# Fitting a nanobody to the helices and strands of BolA

How can one binder suit a surface that mixes charged side chains, oily patches and exposed backbone? Covering an oily patch is generally favorable, but a polar group that loses its water needs a new partner. That is the problem posed by this site on BolA, a transcriptional regulator from Hyphomicrobiales.

Target sequence: MAMSAHEIETLICESIPNTTVIIRDLAGDGEHYAAEVISESFRGKSRIQQHKMVYDALKGNMGNVLHALALQTSIPK

Starting nanobody (VHH): QVQLVESGGGVVQPGRSLRLSCAASGSTFVIFGVGWYRQAPGKQRELVASIDSIDDIINYADSVKGRFTISRDNSKNTMYLQMNSLKPEDTAVYYCYAVALTPISSGIYMLRKYWGQGTQVTVSS

Modelled complex:
């Protein structure tokens, strides 16, 4: 089962306000993505906390539909 | 990478108990979620129980509520499934899983689900 880049972006943005998502389908298979997630909501949070926020935003789709997600998190300049 | 190894399966009579274990090992990782799925012959894999590691929220399939208990021992990177009052319909291969975050390069991490090889549980008289 596959999940589109748009669906992933939508889930992240709905859960984490004021967020920019840059996402690529690494193999064109809808199962392996790379995402850069940029949000003011990450300010003051550890790297682990930032990644957990993205994991939670995916609402259980990580490991069901979405097989792997390479992540980079940051705060806006 | 993260490796998961299940143990504790076997053949038991209805009404008896089993405890499954799932040990995680590997290079640097942070576990975000763990749980158990099961798959009976000819059936789809179904979720049995899960723990969200950061929120400690526990979920159970309706068919096992009140009979099964998921737990973990962080000092051993091991999770457990205590299965009480076993029924023939609990017969399946049980797979543990973990959703883990691992580093892949500077500032970039992989978030993915890892699976064990499975352990057979058979409930019959």
């Amino acid at each position: 089962m596959a999940m589109s880049a748009h669906e992933i972006e939508t889930l992240i943005c709905e859960s984490i306000p004021n967020t920019t998502v840059i996402i690529r389908d690494l193999a064109g298979d809808g199962e392996h993505y790379a995402a850069e997630v940029i949000s003011e909501s990450f300010r003051g949070k550890s790297r682990i906390q930032q990644h957990k926020m993205v994991y939670d935003a995916l609402k259980g789709n990580m490991g069901n539909v979405l097989h792997a997600l390479a992540l980079q998190t940051s705060i806006p300049k | 990478q993260v490796q998961l190894v299940e143990s504790g399966g076997g053949v038991v009579q209805p009404g008896r108990s089993l405890r499954l274990s799932c040990a995680a090992s590997g290079s640097t990782f942070v576990i975000f979620g763990v749980g158990w799925y099961r798959q009976a012959p000819g059936k789809q894999r179904e979720l049995v129980a899960s723990i969200d590691s950061i929120d400690d929220i526990i979920n159970y399939a309706d068919s096992v509520k009140g009979r099964f208990t998921i737990s973990r021992d962080n000092s051993k990177n091991t999770m457990y499934l205590q299965m009480n009052s076993l029924k023939p319909e609990d017969t399946a291969v049980y797979y543990c899983y973990a959703v883990a975050l691992t580093p892949i390069s500077s500032g970039i991490y992989m978030l993915r689900k890892y699976w064990g090889q499975g352990t057979q549980v058979t409930v019959s008289s």

Every structure and binding outcome here comes from computation, and none from experiment. Numbering runs sequentially along each chain and follows no antibody scheme. Each trial mutates the binder and compares it with the incumbent, the best design so far.

## Ile104→Asp

Does Ile104→Asp in CDR3 leave the binder better or worse than the incumbent?

Result: Far worse, by prediction. Ile104 only grazes the target's Ala70, and the variant cannot be placed on the target with confidence. So slight a contact does not explain the loss. The isoleucine stays.

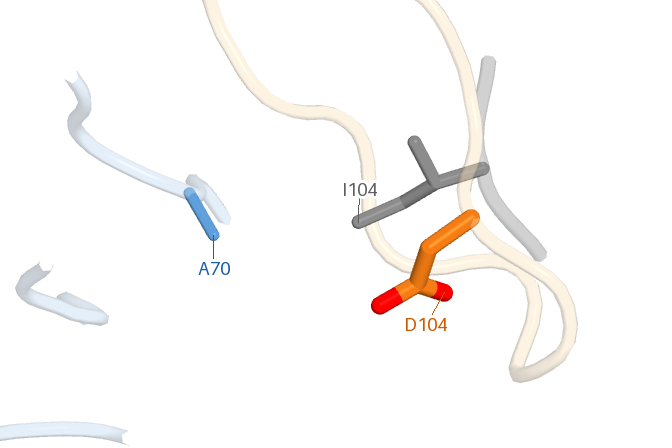
Ile104→Asp near the target's Ala70, with the old side chain gray, the new one orange and target residues blue. Each close-up shows one of several predicted models, with close polar atoms joined by dashes; only those that persist from model to model count as bonds in the text.

## Leu101→Glu

How does predicted affinity change with Leu101→Glu in CDR3?

Result: It rises. Leucine simply rests against the target's His51. Glutamate keeps that contact, adds a hydrogen bond to it and forms a salt bridge with the target's Arg47. This part of the helix seems to welcome an acid. The mutation is carried forward.

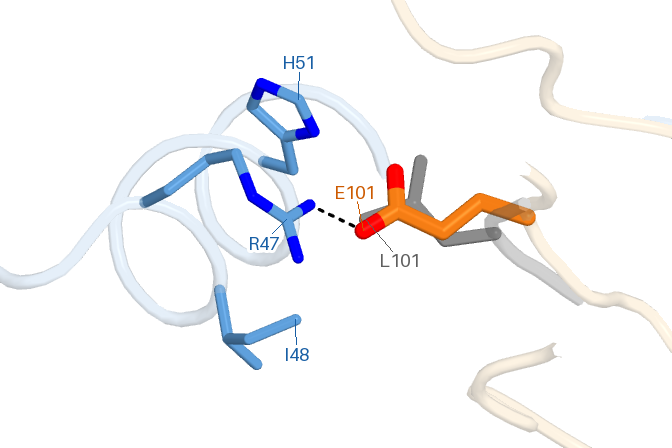
Leu101→Glu with the target's Arg47, Ile48 and His51.

## Phe32→Tyr

Is the CDR1 variant Phe32→Tyr worse at binding than the incumbent?

Result: Yes, it is predicted to be worse. Both rings lie against the target's His51, Lys52 and Tyr55, and the added hydroxyl shows no hydrogen bond. Farther off, the binder's Lys113 loses its hydrogen bond to the target's Asn64. The local contacts offer no clear cause, and the incumbent stands.

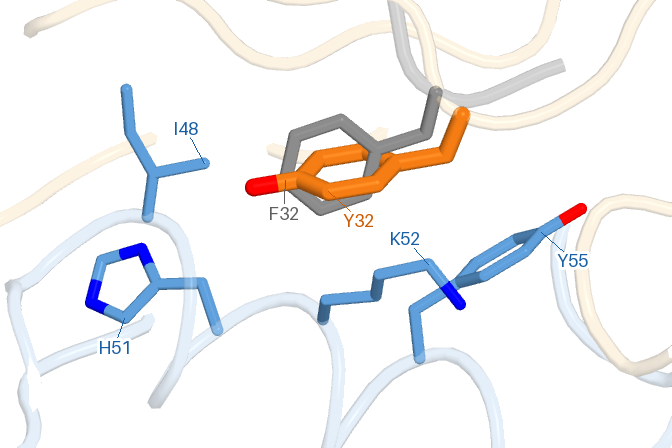
Phe32→Tyr with the target's Ile48, His51, Lys52 and Tyr55.

## Asp55→His + Val99→Lys

Which binds more strongly, Asp55→His + Val99→Lys or the incumbent?

Result: The incumbent, in the prediction. In CDR2, histidine still touches the target's Lys52 but gives up aspartate's salt bridge to it. In CDR3, lysine trades valine's packing on the target's Tyr55 for a hydrogen bond to the Met62 backbone. Either exchange could be costly, and neither is kept.

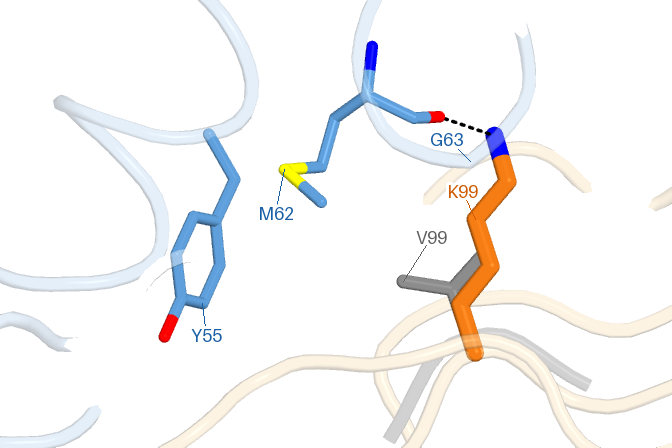
Val99→Lys with the target's Tyr55, Met62 and Gly63.

## Glu101→Asp + Tyr109→Phe

Does Glu101→Asp + Tyr109→Phe, both in CDR3, tighten or loosen the binder's hold on the target?

Result: The hold is predicted to loosen. The shorter acid still hydrogen-bonds to the target's His51 but loses the salt bridge with Arg47. Phenylalanine keeps tyrosine's packing but lacks the hydroxyl that bonds to the same arginine. Depriving it of both partners plausibly explains the decline, and both mutations are dropped.

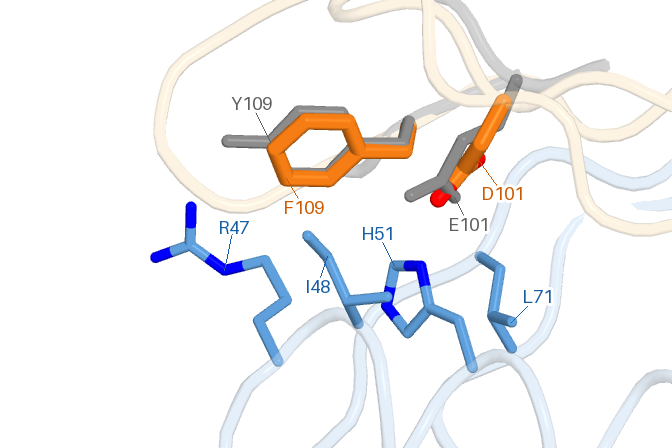
Glu101→Asp + Tyr109→Phe with the target's Arg47, Ile48, His51 and Leu71.

## Ile108→Phe + Tyr109→Thr

What does Ile108→Phe + Tyr109→Thr do to predicted affinity?

Result: It falls. Phenylalanine extends isoleucine's contact with the target's Ala70 and Gln72 to include Glu36 and Leu71. Threonine adds a hydrogen bond to the target's Leu71 backbone but abandons Arg47. The new contacts may not make up for the missing tyrosine, so the incumbent remains.

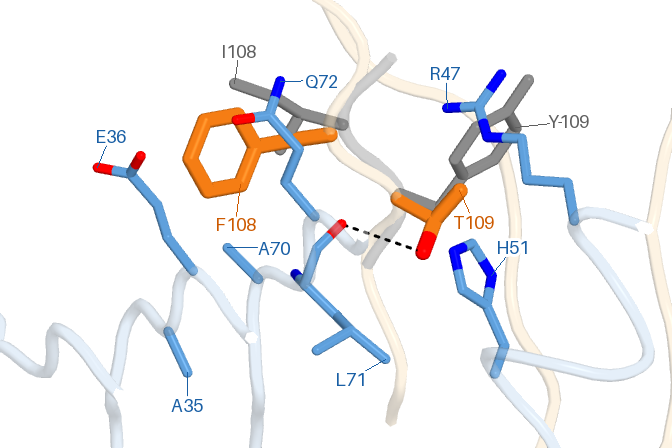
Ile108→Phe + Tyr109→Thr with the target's Glu36, Arg47, His51, Ala70, Leu71 and Gln72.

## Val99→Ile

Does Val99→Ile bind less well than the incumbent?

Result: No, the two are predicted to be about equivalent. The extra carbon preserves contact with the target's Tyr55 and reaches Met62. This oily patch apparently accepts either side chain, and valine is retained.

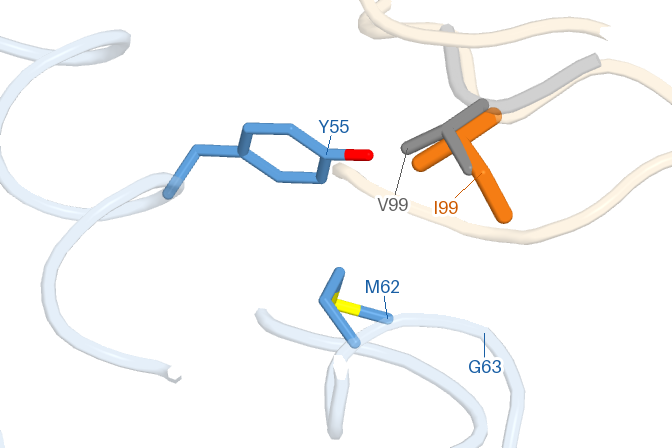
Val99→Ile with the target's Tyr55, Met62 and Gly63.

## Arg112→Trp

Which ranks higher, the CDR3 variant Arg112→Trp or the incumbent?

Result: The incumbent is predicted to bind far more strongly. Either side chain touches the target's Ala68, but with tryptophan the binder's Ile108 leaves the target's Ala70, and its Leu111 leaves Met62. The rigid ring may unsettle the loop, or the lost charge may matter. Arginine stays.

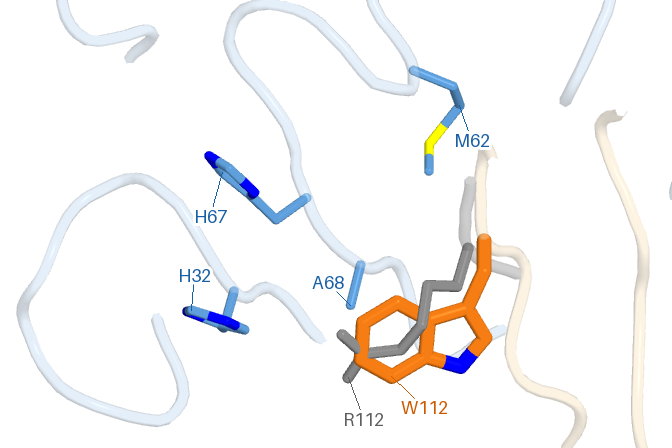
Arg112→Trp with the target's His32, Met62, His67 and Ala68.

## Val99→Tyr + Met110→Trp + Arg112→Met

Is binding better or worse with Val99→Tyr + Met110→Trp + Arg112→Met?

Result: Worse, as modelled. Tyr99 adds contacts with the target's Met62 and Gly63. Trp110 spreads beyond the target's Ala68 and Ala70 onto Leu26, His32 and Leu69, while Met112 touches Ala68 as arginine does. The wider footprint does not explain the decline, and none of the three is adopted.

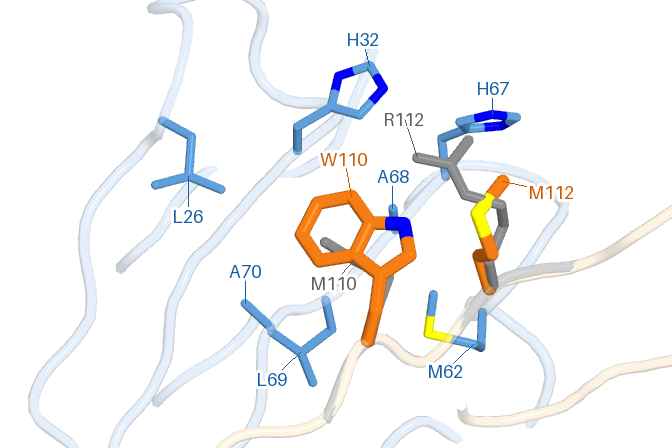
Met110→Trp + Arg112→Met with the target's Leu26, His32, Ala68, Leu69 and Ala70.

## Leu111→Arg

How does predicted affinity respond to Leu111→Arg in CDR3?

Result: It falls sharply. Arginine keeps leucine's contacts with the target's Tyr55 and Met62 and the backbone hydrogen bond to Leu69. However, the binder's Val99 loses the target's Tyr55, and its Lys113 loses Gly63 and Asn64. A long, charged side chain probably fits this oily patch poorly, and it is rejected.

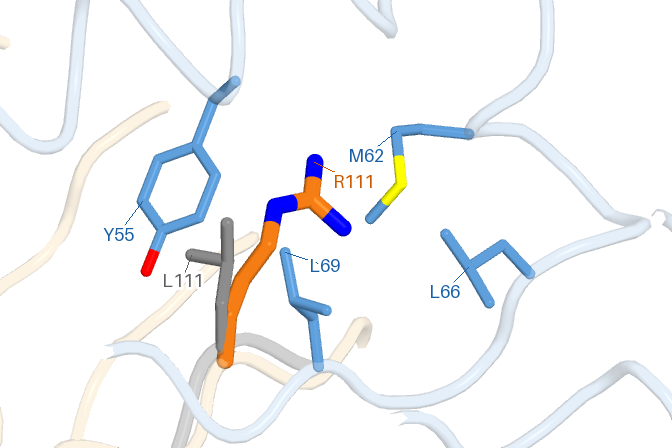
Leu111→Arg with the target's Tyr55, Met62, Leu66 and Leu69.

## Val30→Ile + Ile54→Thr + Leu111→Asn

Is Val30→Ile + Ile54→Thr + Leu111→Asn a weaker binder than the incumbent?

Result: No, predicted binding is about equal. In CDR1, Ile30 meets the target's Ile48 just as valine does. In CDR2, Thr54 largely withdraws from the target's Lys52. Asn111 loses the target's Tyr55 but keeps Met62 and the backbone bond to Leu69. Leucine thus seems dispensable, though opposing effects could cancel. The incumbent is unchanged.

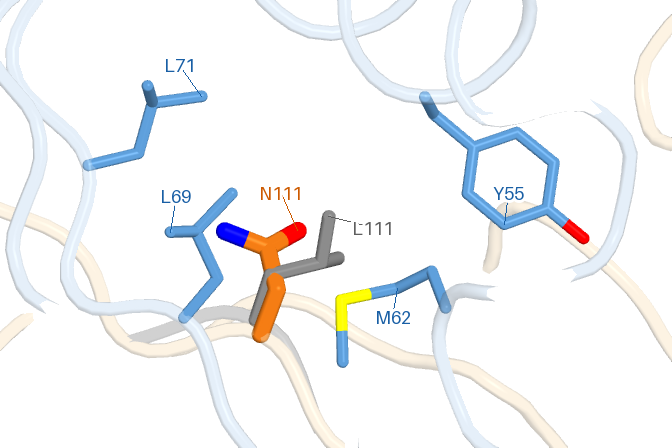
Leu111→Asn with the target's Tyr55, Met62, Leu69 and Leu71.

## Ile54→Arg + Asp55→Trp

Which holds the target more tightly, Ile54→Arg + Asp55→Trp or the incumbent?

Result: The incumbent, by a wide predicted margin. Isoleucine's packing and aspartate's salt bridge, both with the target's Lys52, disappear. Arginine only brushes the target's Lys52 and Asp56, and tryptophan finds no lasting contact. Making CDR2 more positive beside a lysine is a plausible cause, and the pair is discarded.

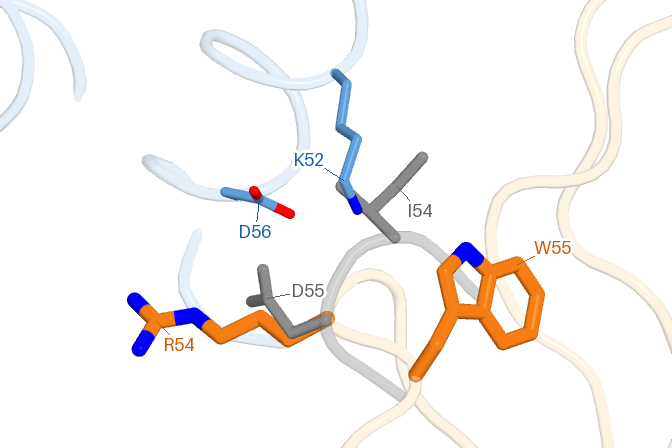
Ile54→Arg + Asp55→Trp near the target's Lys52 and Asp56, with the old binder overlaid on the new pose.

## Val34→Met + Leu111→Ala

Does Val34→Met + Leu111→Ala leave the binder better or worse?

Result: Better, according to the prediction. Position 34 in CDR1 has no stable target contact before or after. Alanine preserves leucine's contacts with the target's Tyr55, Met62 and Leu69. The binder's Phe32 gains the target's Ile48, and its Glu101 hydrogen-bonds to Tyr55, although Val99 loses that ring. A smaller side chain may let the loop settle, but methionine could also contribute indirectly. Both are carried forward.

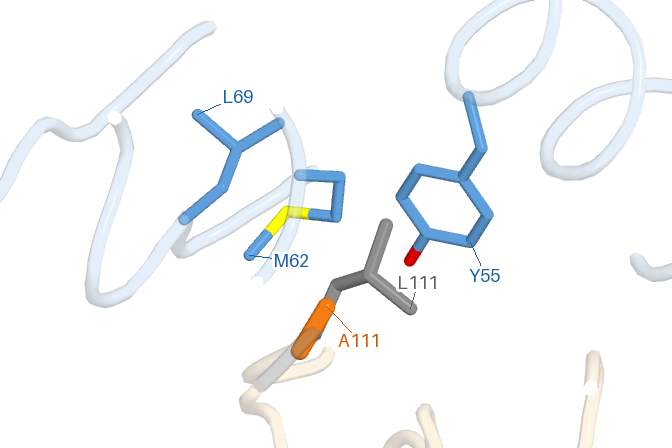
Leu111→Ala with the target's Tyr55, Met62 and Leu69.

## Asp52→Ser + Gly107→Leu + Ala111→Ser

What happens to predicted affinity with Asp52→Ser + Gly107→Leu + Ala111→Ser?

Result: It falls. Serine at CDR2 position 52 forfeits a salt bridge with the target's Lys52, while also removing a like charge near its Asp56. In CDR3, Leu107 rests on the target's Gln72, which glycine hardly reaches, and Ser111 keeps alanine's contacts. The lost bridge is a likely but unproven cause. The incumbent stands.

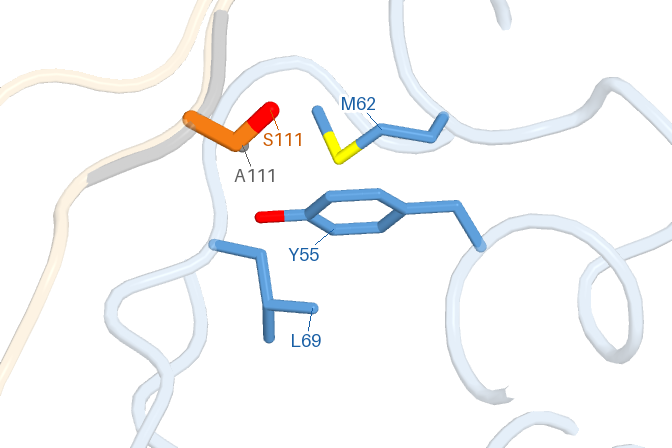
Ala111→Ser with the target's Tyr55, Met62 and Leu69.

## Gly107→Asp + Arg112→Leu

Is Gly107→Asp + Arg112→Leu worse than the incumbent?

Result: Yes, its predicted binding is weaker. Asp107 gains contact with the target's Gln72, and Leu112 touches His67 as well as Ala68. Yet the binder's Met110 slips off the target's Ala68 and Leu69. Losing glycine's flexibility or arginine's charge may disturb the fit along the strand. Neither mutation is kept.

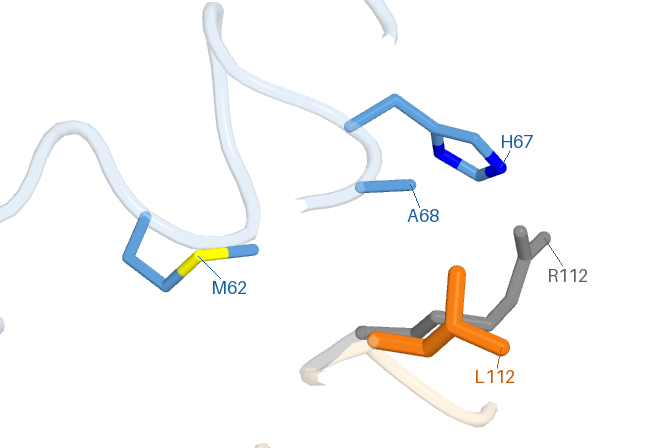
Arg112→Leu with the target's Met62, His67 and Ala68.

## Phe32→Tyr + Ser53→Ala + Val99→Ile

Which binds more strongly, Phe32→Tyr + Ser53→Ala + Val99→Ile or the incumbent?

Result: The variant is predicted to be stronger. Tyr32 keeps phenylalanine's contacts with the target's Ile48, His51, Lys52 and Tyr55, and CDR2 position 53 stays clear of the target. Ile99 sits against the target's Met62, which valine now only skims. Tested singly on an earlier incumbent, Tyr32 is unfavorable and Ile99 neutral, so the gain may reflect the changed surroundings, Ala53 or the combination. All three are adopted.

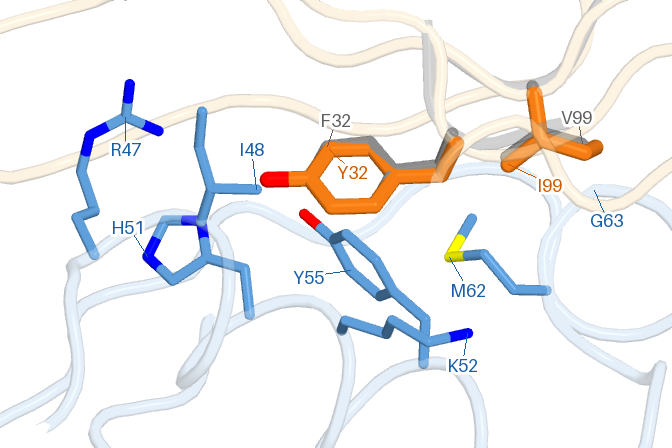
Phe32→Tyr + Val99→Ile with the target's Ile48, His51, Lys52, Tyr55 and Met62.

## What does this target want from a binder?

The best design overall carries Phe32→Tyr + Val34→Met + Ser53→Ala + Val99→Ile + Leu101→Glu + Leu111→Ala. Its interface is modelled with confidence, and it is predicted to bind far better than the starting nanobody.

Final sequence: QVQLVESGGGVVQPGRSLRLSCAASGSTFVIYGMGWYRQAPGKQRELVASIDAIDDIINYADSVKGRFTISRDNSKNTMYLQMNSLKPEDTAVYYCYAIAETPISSGIYMARKYWGQGTQVTVSS

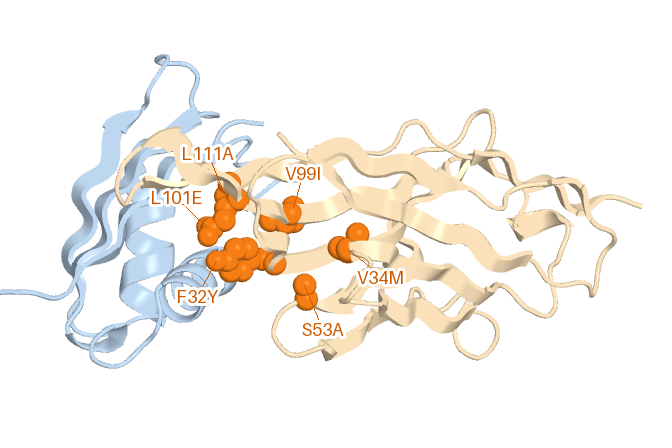
The final complex, with the target pale blue, the binder pale orange and the side chains that differ from the start as orange spheres.

Along the target's helix, the predictions favor an aromatic ring at binder position 32, flanked by oily Val30 and Ile54, with Asp52 and Asp55 facing the target's Lys52. They also favor Glu101 and Tyr109 near the target's Arg47 and His51. Glu101 is the only improvement isolated in its own trial, although in the final model it hydrogen-bonds to the target's His51 and Tyr55 without the earlier salt bridge.

Along the strand, binder positions 109 and 111 make backbone hydrogen bonds to the target's Leu71 and Leu69, while Ile108 and Met110 supply nonpolar packing. Near the target's Met62, the predictions favor compact, oily Ile99 and Ala111, with the binder's Lys113 reaching the adjoining loop.

They disfavor arginine at binder position 111, aspartate at 104, and every tested variant that replaces Gly107, Arg112 or a CDR2 aspartate, though most of those carry other mutations too. Added bulk and extra contacts are no guarantee of better predicted binding here.